# A minibinder for a Diversisporales glutathione transferase

The starting design is a 71-residue, three-helix minibinder modelled against a glutathione transferase from Diversisporales.

Target sequence: MTIKLIGFHAAVPTLRVITTLNELGVPFEFSPIKDREDFKSNKFFVDKNPFGKVPILIDDGYIIYESRAISRYLVTKYQGKYNDNILIPDDIQKVATIDQHISIEGFYYDTPISTIIFQEIYRKKIDGTGPDPEVIKNEREKLAKTLNSYEKILEGQKYLTGNDVTLADILHYPATVYIISKGYGDLWESRPNVKRWVEDLSKREVLKEIKNRLVT

Starting binder: DEGEEILNDLLEAFLFFRGTKSQVRSLVENARRRYQRVKAAGRSDMTPEEFEKELSELGEYFLSFAPDDPQ

Modelled complex:
């Protein structure tokens, strides 16, 4: 009956799923992992993922992992049921274009951001060292190249697949606002179309909570 | 307690970061060295035995999912 989400609190992959749930208006129970006690309490479900990762979503006994797969599952099953938001339109070519941009997000957009997050945040937490400046330089260059391509994609249209927001757009949001909050906003600010894209996403009332979760 | 913080930071990293067996072992060893420093500075009430037990349990669990190093 109730959808349950297990994920590390404030982590980008967990927030990717929460972003989707919020856009769809889907009620859910969030079981955050904050520490080792929370992990032990949820270990039965984490063990169901053969990679040992979170988030995990449970929907009436159905267990699914991988935040992007979880998000597509939620859209396919629940869009239009709790509000009027349609994140994947019923059009074969639009579905294909959305899938194209989700693939691009995973390979070209998320990878350099995740590397920067590891360098800036997790290296200090794990071993007390700071980021490797050569790694940061290289990943900034990769991200800049990706954003140049996004600038072209967004020319003459509000969102990645046209003028309506889709799952392709919203899957970018948690990583984008997180990395901007860590001082990387110049990459978006210097590119008018990607700047506008993030501003338009940030105006969505249901996404305001995502920024608040990242700060904690 | 900074010993507890180290273990919880390691857990977060393991739940997020994808790595090989040698990368997992490296993170475990780095956490061990960091604990030694914070314990010597009086910033953890965890005994070395308690810390090592918890560290080993985390390391063994996440090693079981990690792929071998490429050859």
């Amino acid at each position: 009956m109730t959808i349950k989400l297990i994920g590390f609190h404030a982590a980008v992959p967990t927030l990717r799923v929460i972003t989707t749930l919020n856009e769809l208006g889907v009620p859910f129970e969030f079981s955050p992992i904050k520490d080792r006690e929370d992990f032990k309490s949820n270990k039965f479900f984490v063990d169901k993922n053969p990679f040992g990762k979170v988030p995990i979503l449970i929907d009436d006994g159905y267990i699914i992992y991988e935040s992007r797969a979880i998000s597509r599952y939620l859209v396919t099953k629940y869009q239009g049921k709790y509000n009027d938001n349609i994140l994947i339109p019923d059009d074969i070519q639009k579905v294909a274009t959305i899938d194209q941009h989700i693939s691009i997000e995973g390979f070209y957009y998320d990878t350099p951001i995740s590397t920067i997050i590891f360098q800036e945040i997790y290296r200090k937490k794990i071993d007390g060292t700071g980021p490797d400046p050569e790694v940061i330089k290289n990943e900034r260059e990769k991200l800049a190249k990706t954003l140049n391509s996004y600038e072209k994609i967004l020319e003459g249209q509000k969102y990645l697949t046209g003028n309506d927001v889709t799952l392709a757009d919203i899957l970018h949001y948690p990583a984008t606002v997180y990395i901007i909050s860590k001082g990387y906003g110049d990459l978006w600010e210097s590119r008018p179309n990607v700047k506008r894209w993030v501003e338009d996403l940030s105006k969505r009332e249901v996404l305001k909570e995502i920024k608040n979760r990242l700060v904690t | 307690d900074e010993g507890e913080e180290i273990l919880n930071d390691l857990l977060e990293a393991f739940l997020f970061f994808r790595g090989t067996k040698s990368q997992v072992r490296s993170l475990v060893e780095n956490a061990r060295r960091r604990y030694q420093r914070v314990k010597a500075a009086g910033r953890s009430d965890m005994t070395p035995e308690e810390f090592e037990k918890e560290l080993s349990e985390l390391g063994e669990y996440f090693l079981s999912f990690a792929p071998d190093d490429p050859q």

All structures and outcomes here come from computational predictions of the interface, not from measurements. Target residues are labelled as such, and all others are the binder's.

Helix 1 supplies most of the interface. L11 and L15 lie against target F39, while E12 meets target F8, Y122 and K125. The following loop reaches target K53, E66 and F118. Helix 2 rests on target K125 to D127, and helix 3 covers target F39, K43 and the loop from P50 to G52.

Each mutant is built on and compared with the template, meaning the best design so far.

## 1. L15W and Y61N

With L15W and Y61N, the binder is expected to bind less tightly. W15 keeps leucine's contacts with target F39 and V54 and adds target K53. The shorter N61 hydrogen-bonds to target K43 instead of D47, and F16 leaves target P13. Either crowding at 15 or the missing ring at 61 could be responsible.

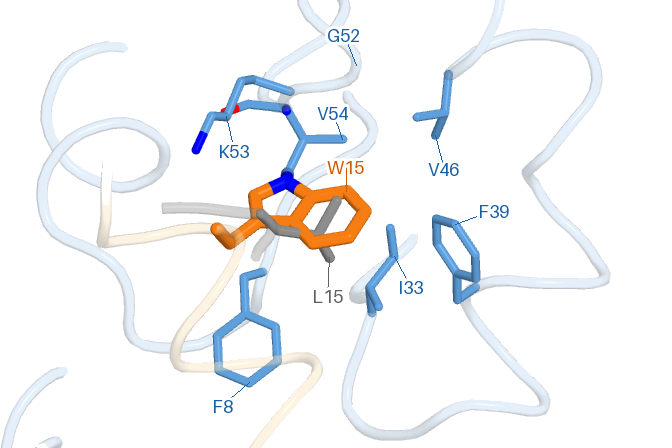
L15W near target F39, K53 and V54, with the old side chain gray, the new one orange and target residues blue. These views use one predicted model apiece and draw its polar contacts as dashes; the description keeps to bonds found in a majority of the models.

## 2. R18P and V38I

R18P with V38I yields a binder predicted to grip about as firmly as the template, which stays unchanged. Proline gives up the salt bridge to target E66 and only grazes target K53, suggesting that the bridge is dispensable. Neither residue at 38 makes lasting contact with the target.

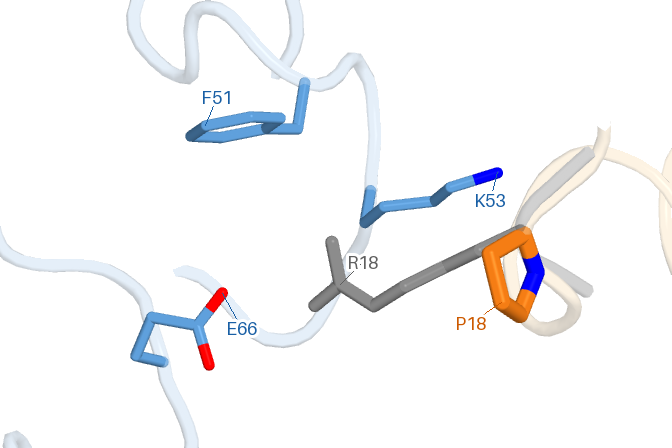
R18P beside target F51, K53 and E66.

## 3. E12F and F62L

In the modelled complex, the E12F/F62L mutant binds less favorably. F12 still touches target F8 but lacks glutamate's hydrogen bond to target Y122 and salt bridge to target K125. L62 no longer reaches target F39, and L15 loses target V54. A poorly fitting ring at 12, thinner hydrophobic packing, or both may be the cause.

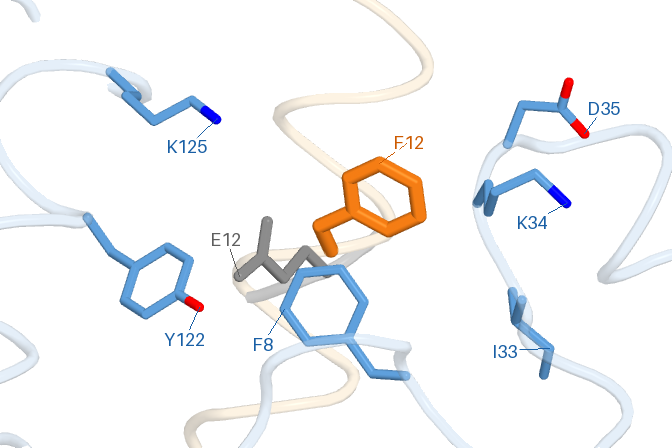
E12F among target F8, Y122 and K125.

## 4. E4F and E12D

With E4F and E12D built in, the target is predicted to find this binder a looser partner. Aspartate keeps all of glutamate's partners, whereas F4 forfeits the salt bridge to target R36. The lost charge pair is a plausible cause, although the shorter reach at 12 may also matter.

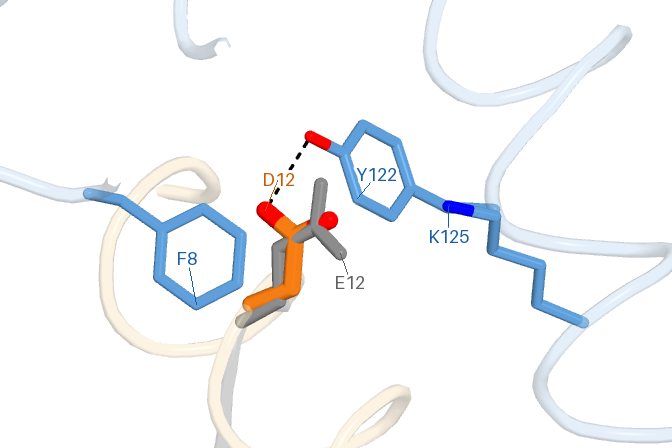
E12D with target F8, Y122 and K125.

## 5. R34N

R34N probably makes a better binder, according to the prediction. Arginine on helix 2 hydrogen-bonds to the backbone of target K125. Asparagine bonds to the backbones of both target K125 and I126 and nestles against target I126 and D127. The compact amide seems to suit this helix end, even though L27 loses target I126. This mutant becomes the template.

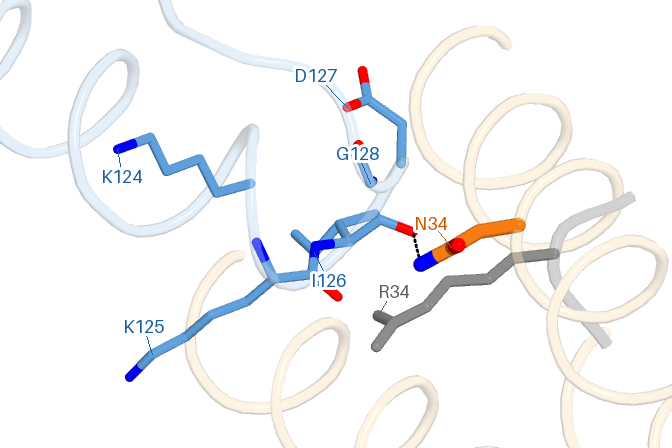
R34N alongside target K124 to G128.

## 6. E4L and F14D

With E4L and F14D, binding is expected to be far weaker. L4 cannot form the salt bridge to target R36, and L7 and N8 also lose contacts with that arginine. D14 drops the backbone hydrogen bond to target K53, while L15 shifts from target F39 to F8. Together the mutations appear to unsettle helix 1.

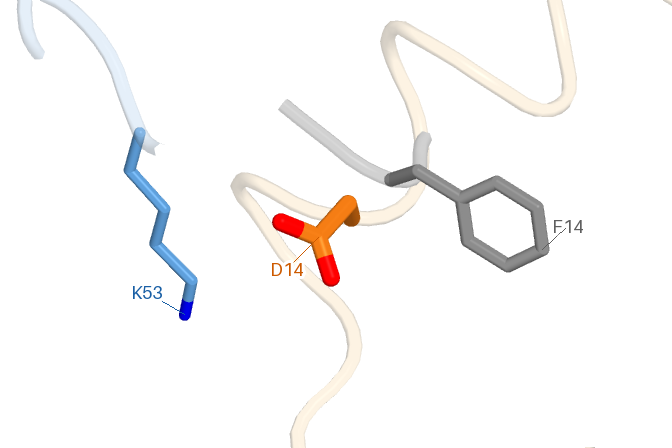
F14D next to target K53.

## 7. A31S and Y61W

A31S with Y61W gives a binder predicted to hold the target less firmly. Position 31 stays at the fringe of the interface. W61 adds contacts with target V46 and G52 but loses tyrosine's hydrogen bond to target D47, so the hydroxyl may be worth more than a larger ring.

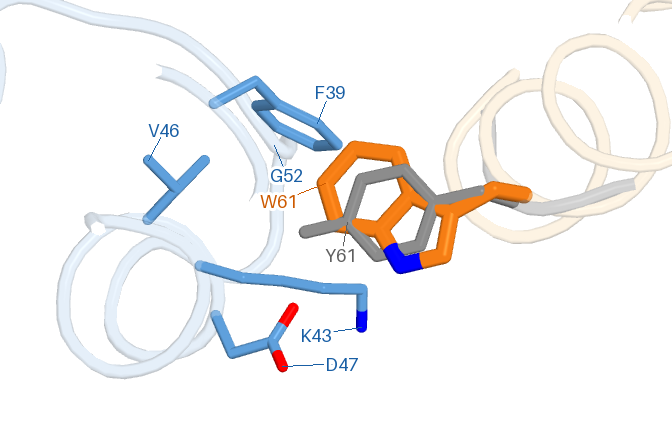
Y61W among target F39, K43, V46, D47 and G52.

## 8. I6D and E12W

Modelled with the target, the I6D/E12W mutant binds less favorably. W12 keeps target F8 but trades target Y122 for I121. D6 loses isoleucine's slight contact with target K125 and I126, and L10 parts from target I126. Bulk at 12 or new charge at 6 may disturb the fit along this target helix.

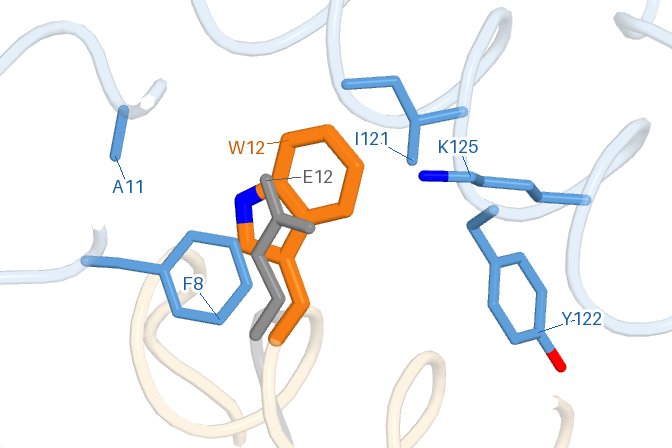
E12W near target F8, I121 and Y122.

## 9. F14Y and F65D

Carrying F14Y and F65D, the binder is predicted to be a much looser partner. Y14 preserves the backbone hydrogen bond to target K53. Where F65 covers target P50, F51 and G52, aspartate merely brushes the glycine, and F62 also loses target F39. Replacing hydrophobic cover with a charge is the likelier cause.

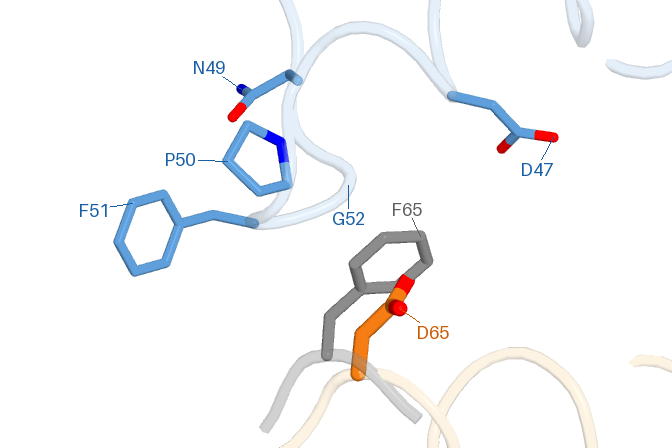
F65D facing target P50, F51 and G52.

## 10. D9T and N30G

The prediction marks D9T with N30G as a probable improvement. Aspartate touches only target K125, whereas threonine also reaches target Y122 and I126, perhaps helped by its methyl group. G30 largely lets go of target D127, and L27 regains target I126. Their separate shares are unknown, and both mutations enter the template.

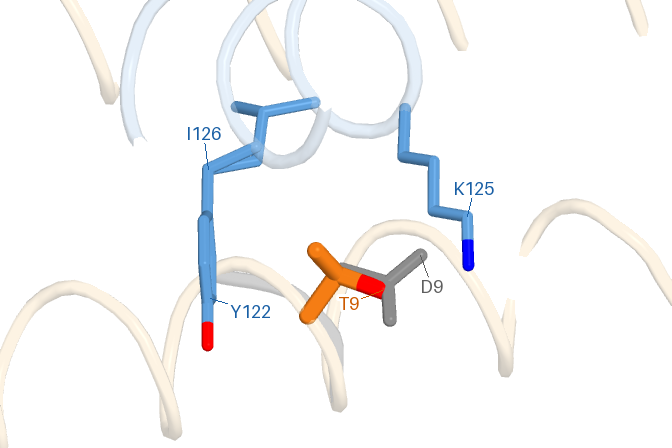
D9T against target Y122, K125 and I126.

## 11. N8H and F65W

With N8H and F65W, the binder is expected to attach less tightly. Asparagine hydrogen-bonds to both the backbone and side chain of target R36, while histidine only leans on target K34. W65 retains phenylalanine's loop contacts and adds target D47. The lost bonds may explain the result, but tryptophan could also be too large.

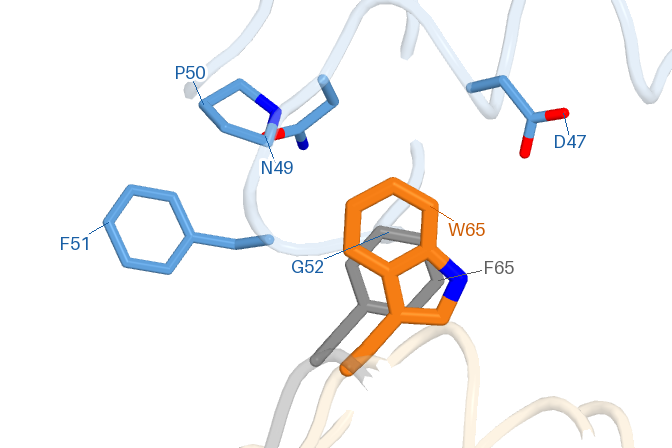
F65W beside target D47, P50, F51 and G52.

## 12. N34S and F65Y

N34S with F65Y yields a weaker predicted grip. Serine bonds to the backbone of target I126 to G128, giving up the bond to target K125 and the packing against target I126. Y65 keeps the loop contacts and adds a hydrogen bond to target D47, while E54 loses its salt bridge to target K40. The new polar contacts apparently fail to offset the losses.

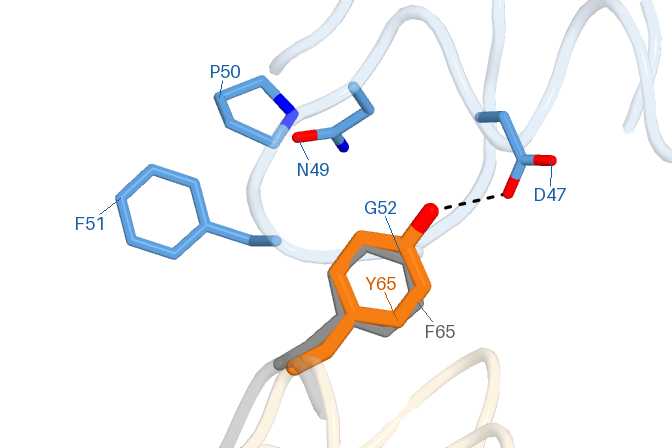
F65Y near target D47, P50, F51 and G52.

## 13. R18I and F65V

In the computed complex, the R18I/F65V mutant binds about as favorably as the template, which is retained. Arginine only skims the target in this template, whereas I18 contacts target F118 and takes over F17's backbone hydrogen bond to target K53. V65 keeps target F51 and G52 but not P50. The changes may cancel, or each may matter little.

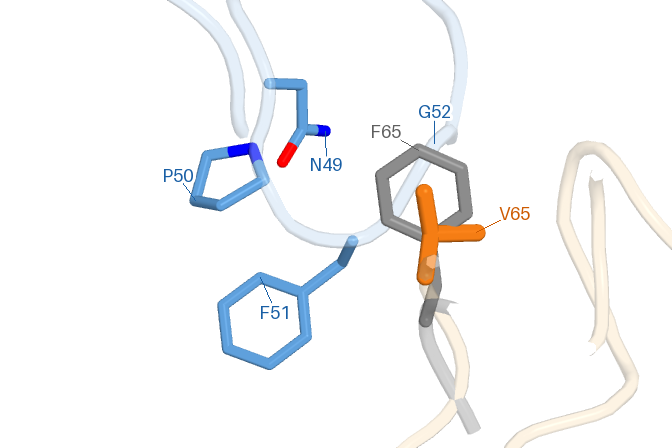
F65V with target P50, F51 and G52.

## 14. G19F and F65V

Given G19F and F65V, the binder is predicted to become a tighter partner. Glycine makes no lasting contact, but F19 lies against target F118, and F17 gains target I117 while losing its bond to target K53. V65 again covers target F51 and G52. Comparison with mutant 13 points to the new ring as the likely source of the gain, though G19F is not tested alone. Both mutations join the template.

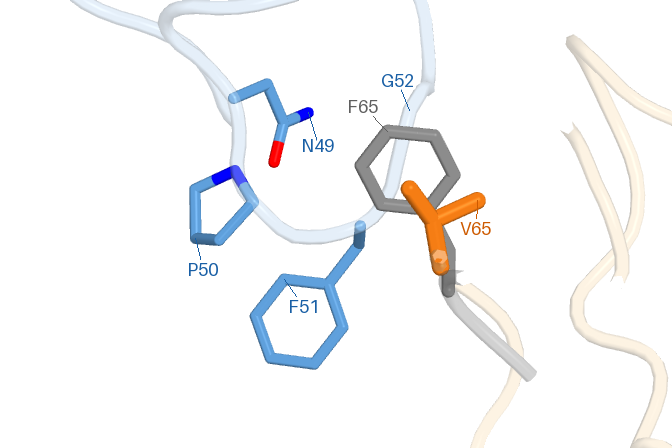
F65V alongside target N49 to G52.

## 15. E12Y and A31K

E12Y with A31K is computed to make a far worse binder. Y12 keeps target F8 but leaves target Y122 for the backbone of target K34. K31 forms hydrogen bonds that alanine cannot, to the backbone of target K125 and I126, yet T9 and L10 both lose target I126. Either larger side chain may be displacing helix 1.

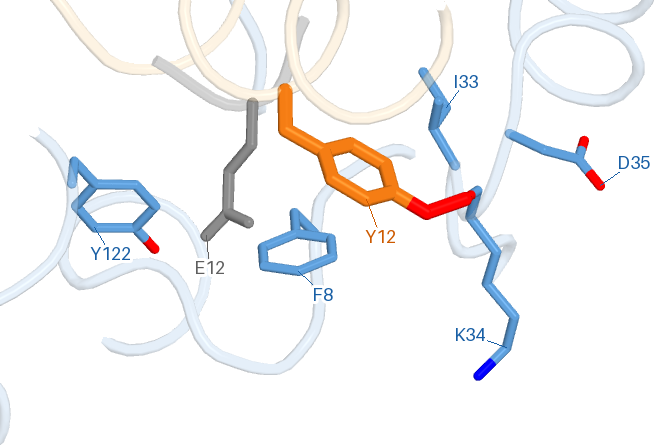
E12Y among target F8, K34 and Y122.

## 16. L10W and E12I

With L10W and E12I, the binder is expected to bind about as tightly, so the template stands. W10 contacts target I126 as leucine does. I12 touches target F8 and K34 and has no hydrogen bond to target Y122. That bond therefore looks nonessential, unless W10 compensates for it.

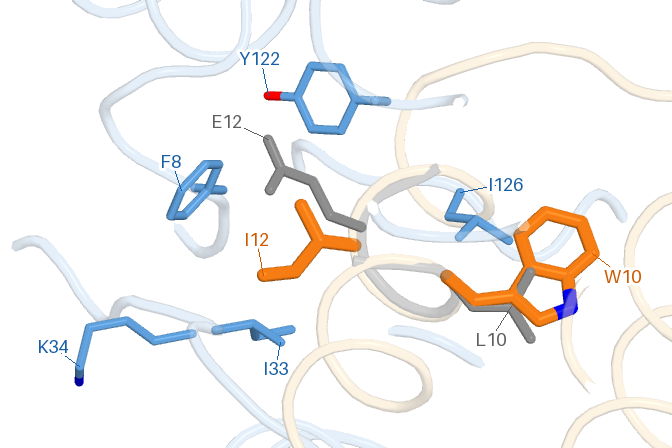
E12I and L10W with target F8, K34, Y122 and I126.

## The best design

Mutant 14 is the best overall, carrying D9T, G19F, N30G, R34N and F65V. It is predicted to bind far better than the starting design, and its interface is modelled with confidence.

Final binder: DEGEEILNTLLEAFLFFRFTKSQVRSLVEGARRNYQRVKAAGRSDMTPEEFEKELSELGEYFLSVAPDDPQ

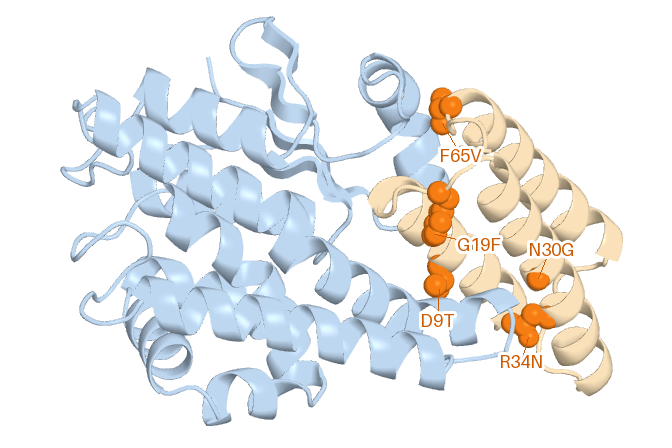
The final complex, with the target pale blue, the binder pale orange and side chains that differ from the start as orange spheres.

## What this target wants

The predictions favor a hydrophobic center with well-placed polar groups around it. L11, L15, Y61 and F62 surround target F39, F16 covers target A11 to P13, and the rings of F17 and F19 meet target F118. Target R36 appears to want an acid at 4 and an amide at 8, while target D47 pairs with tyrosine at 61.

At the helix end formed by target K125 to D127, asparagine at 34 has the clearest support, as the only mutation tested alone. Threonine at 9 and glycine at 30 are favored as a pair. A modest nonpolar side chain suffices at 65, and position 18 seems tolerant. Position 12 accepts glutamate, or isoleucine when accompanied by W10.

The predictions disfavor aromatics at 12, hydrophobic replacements at 4, aspartate at 14 or 65, and replacing Y61. Each of these warnings comes from double mutants, so the blame on any single position remains an inference.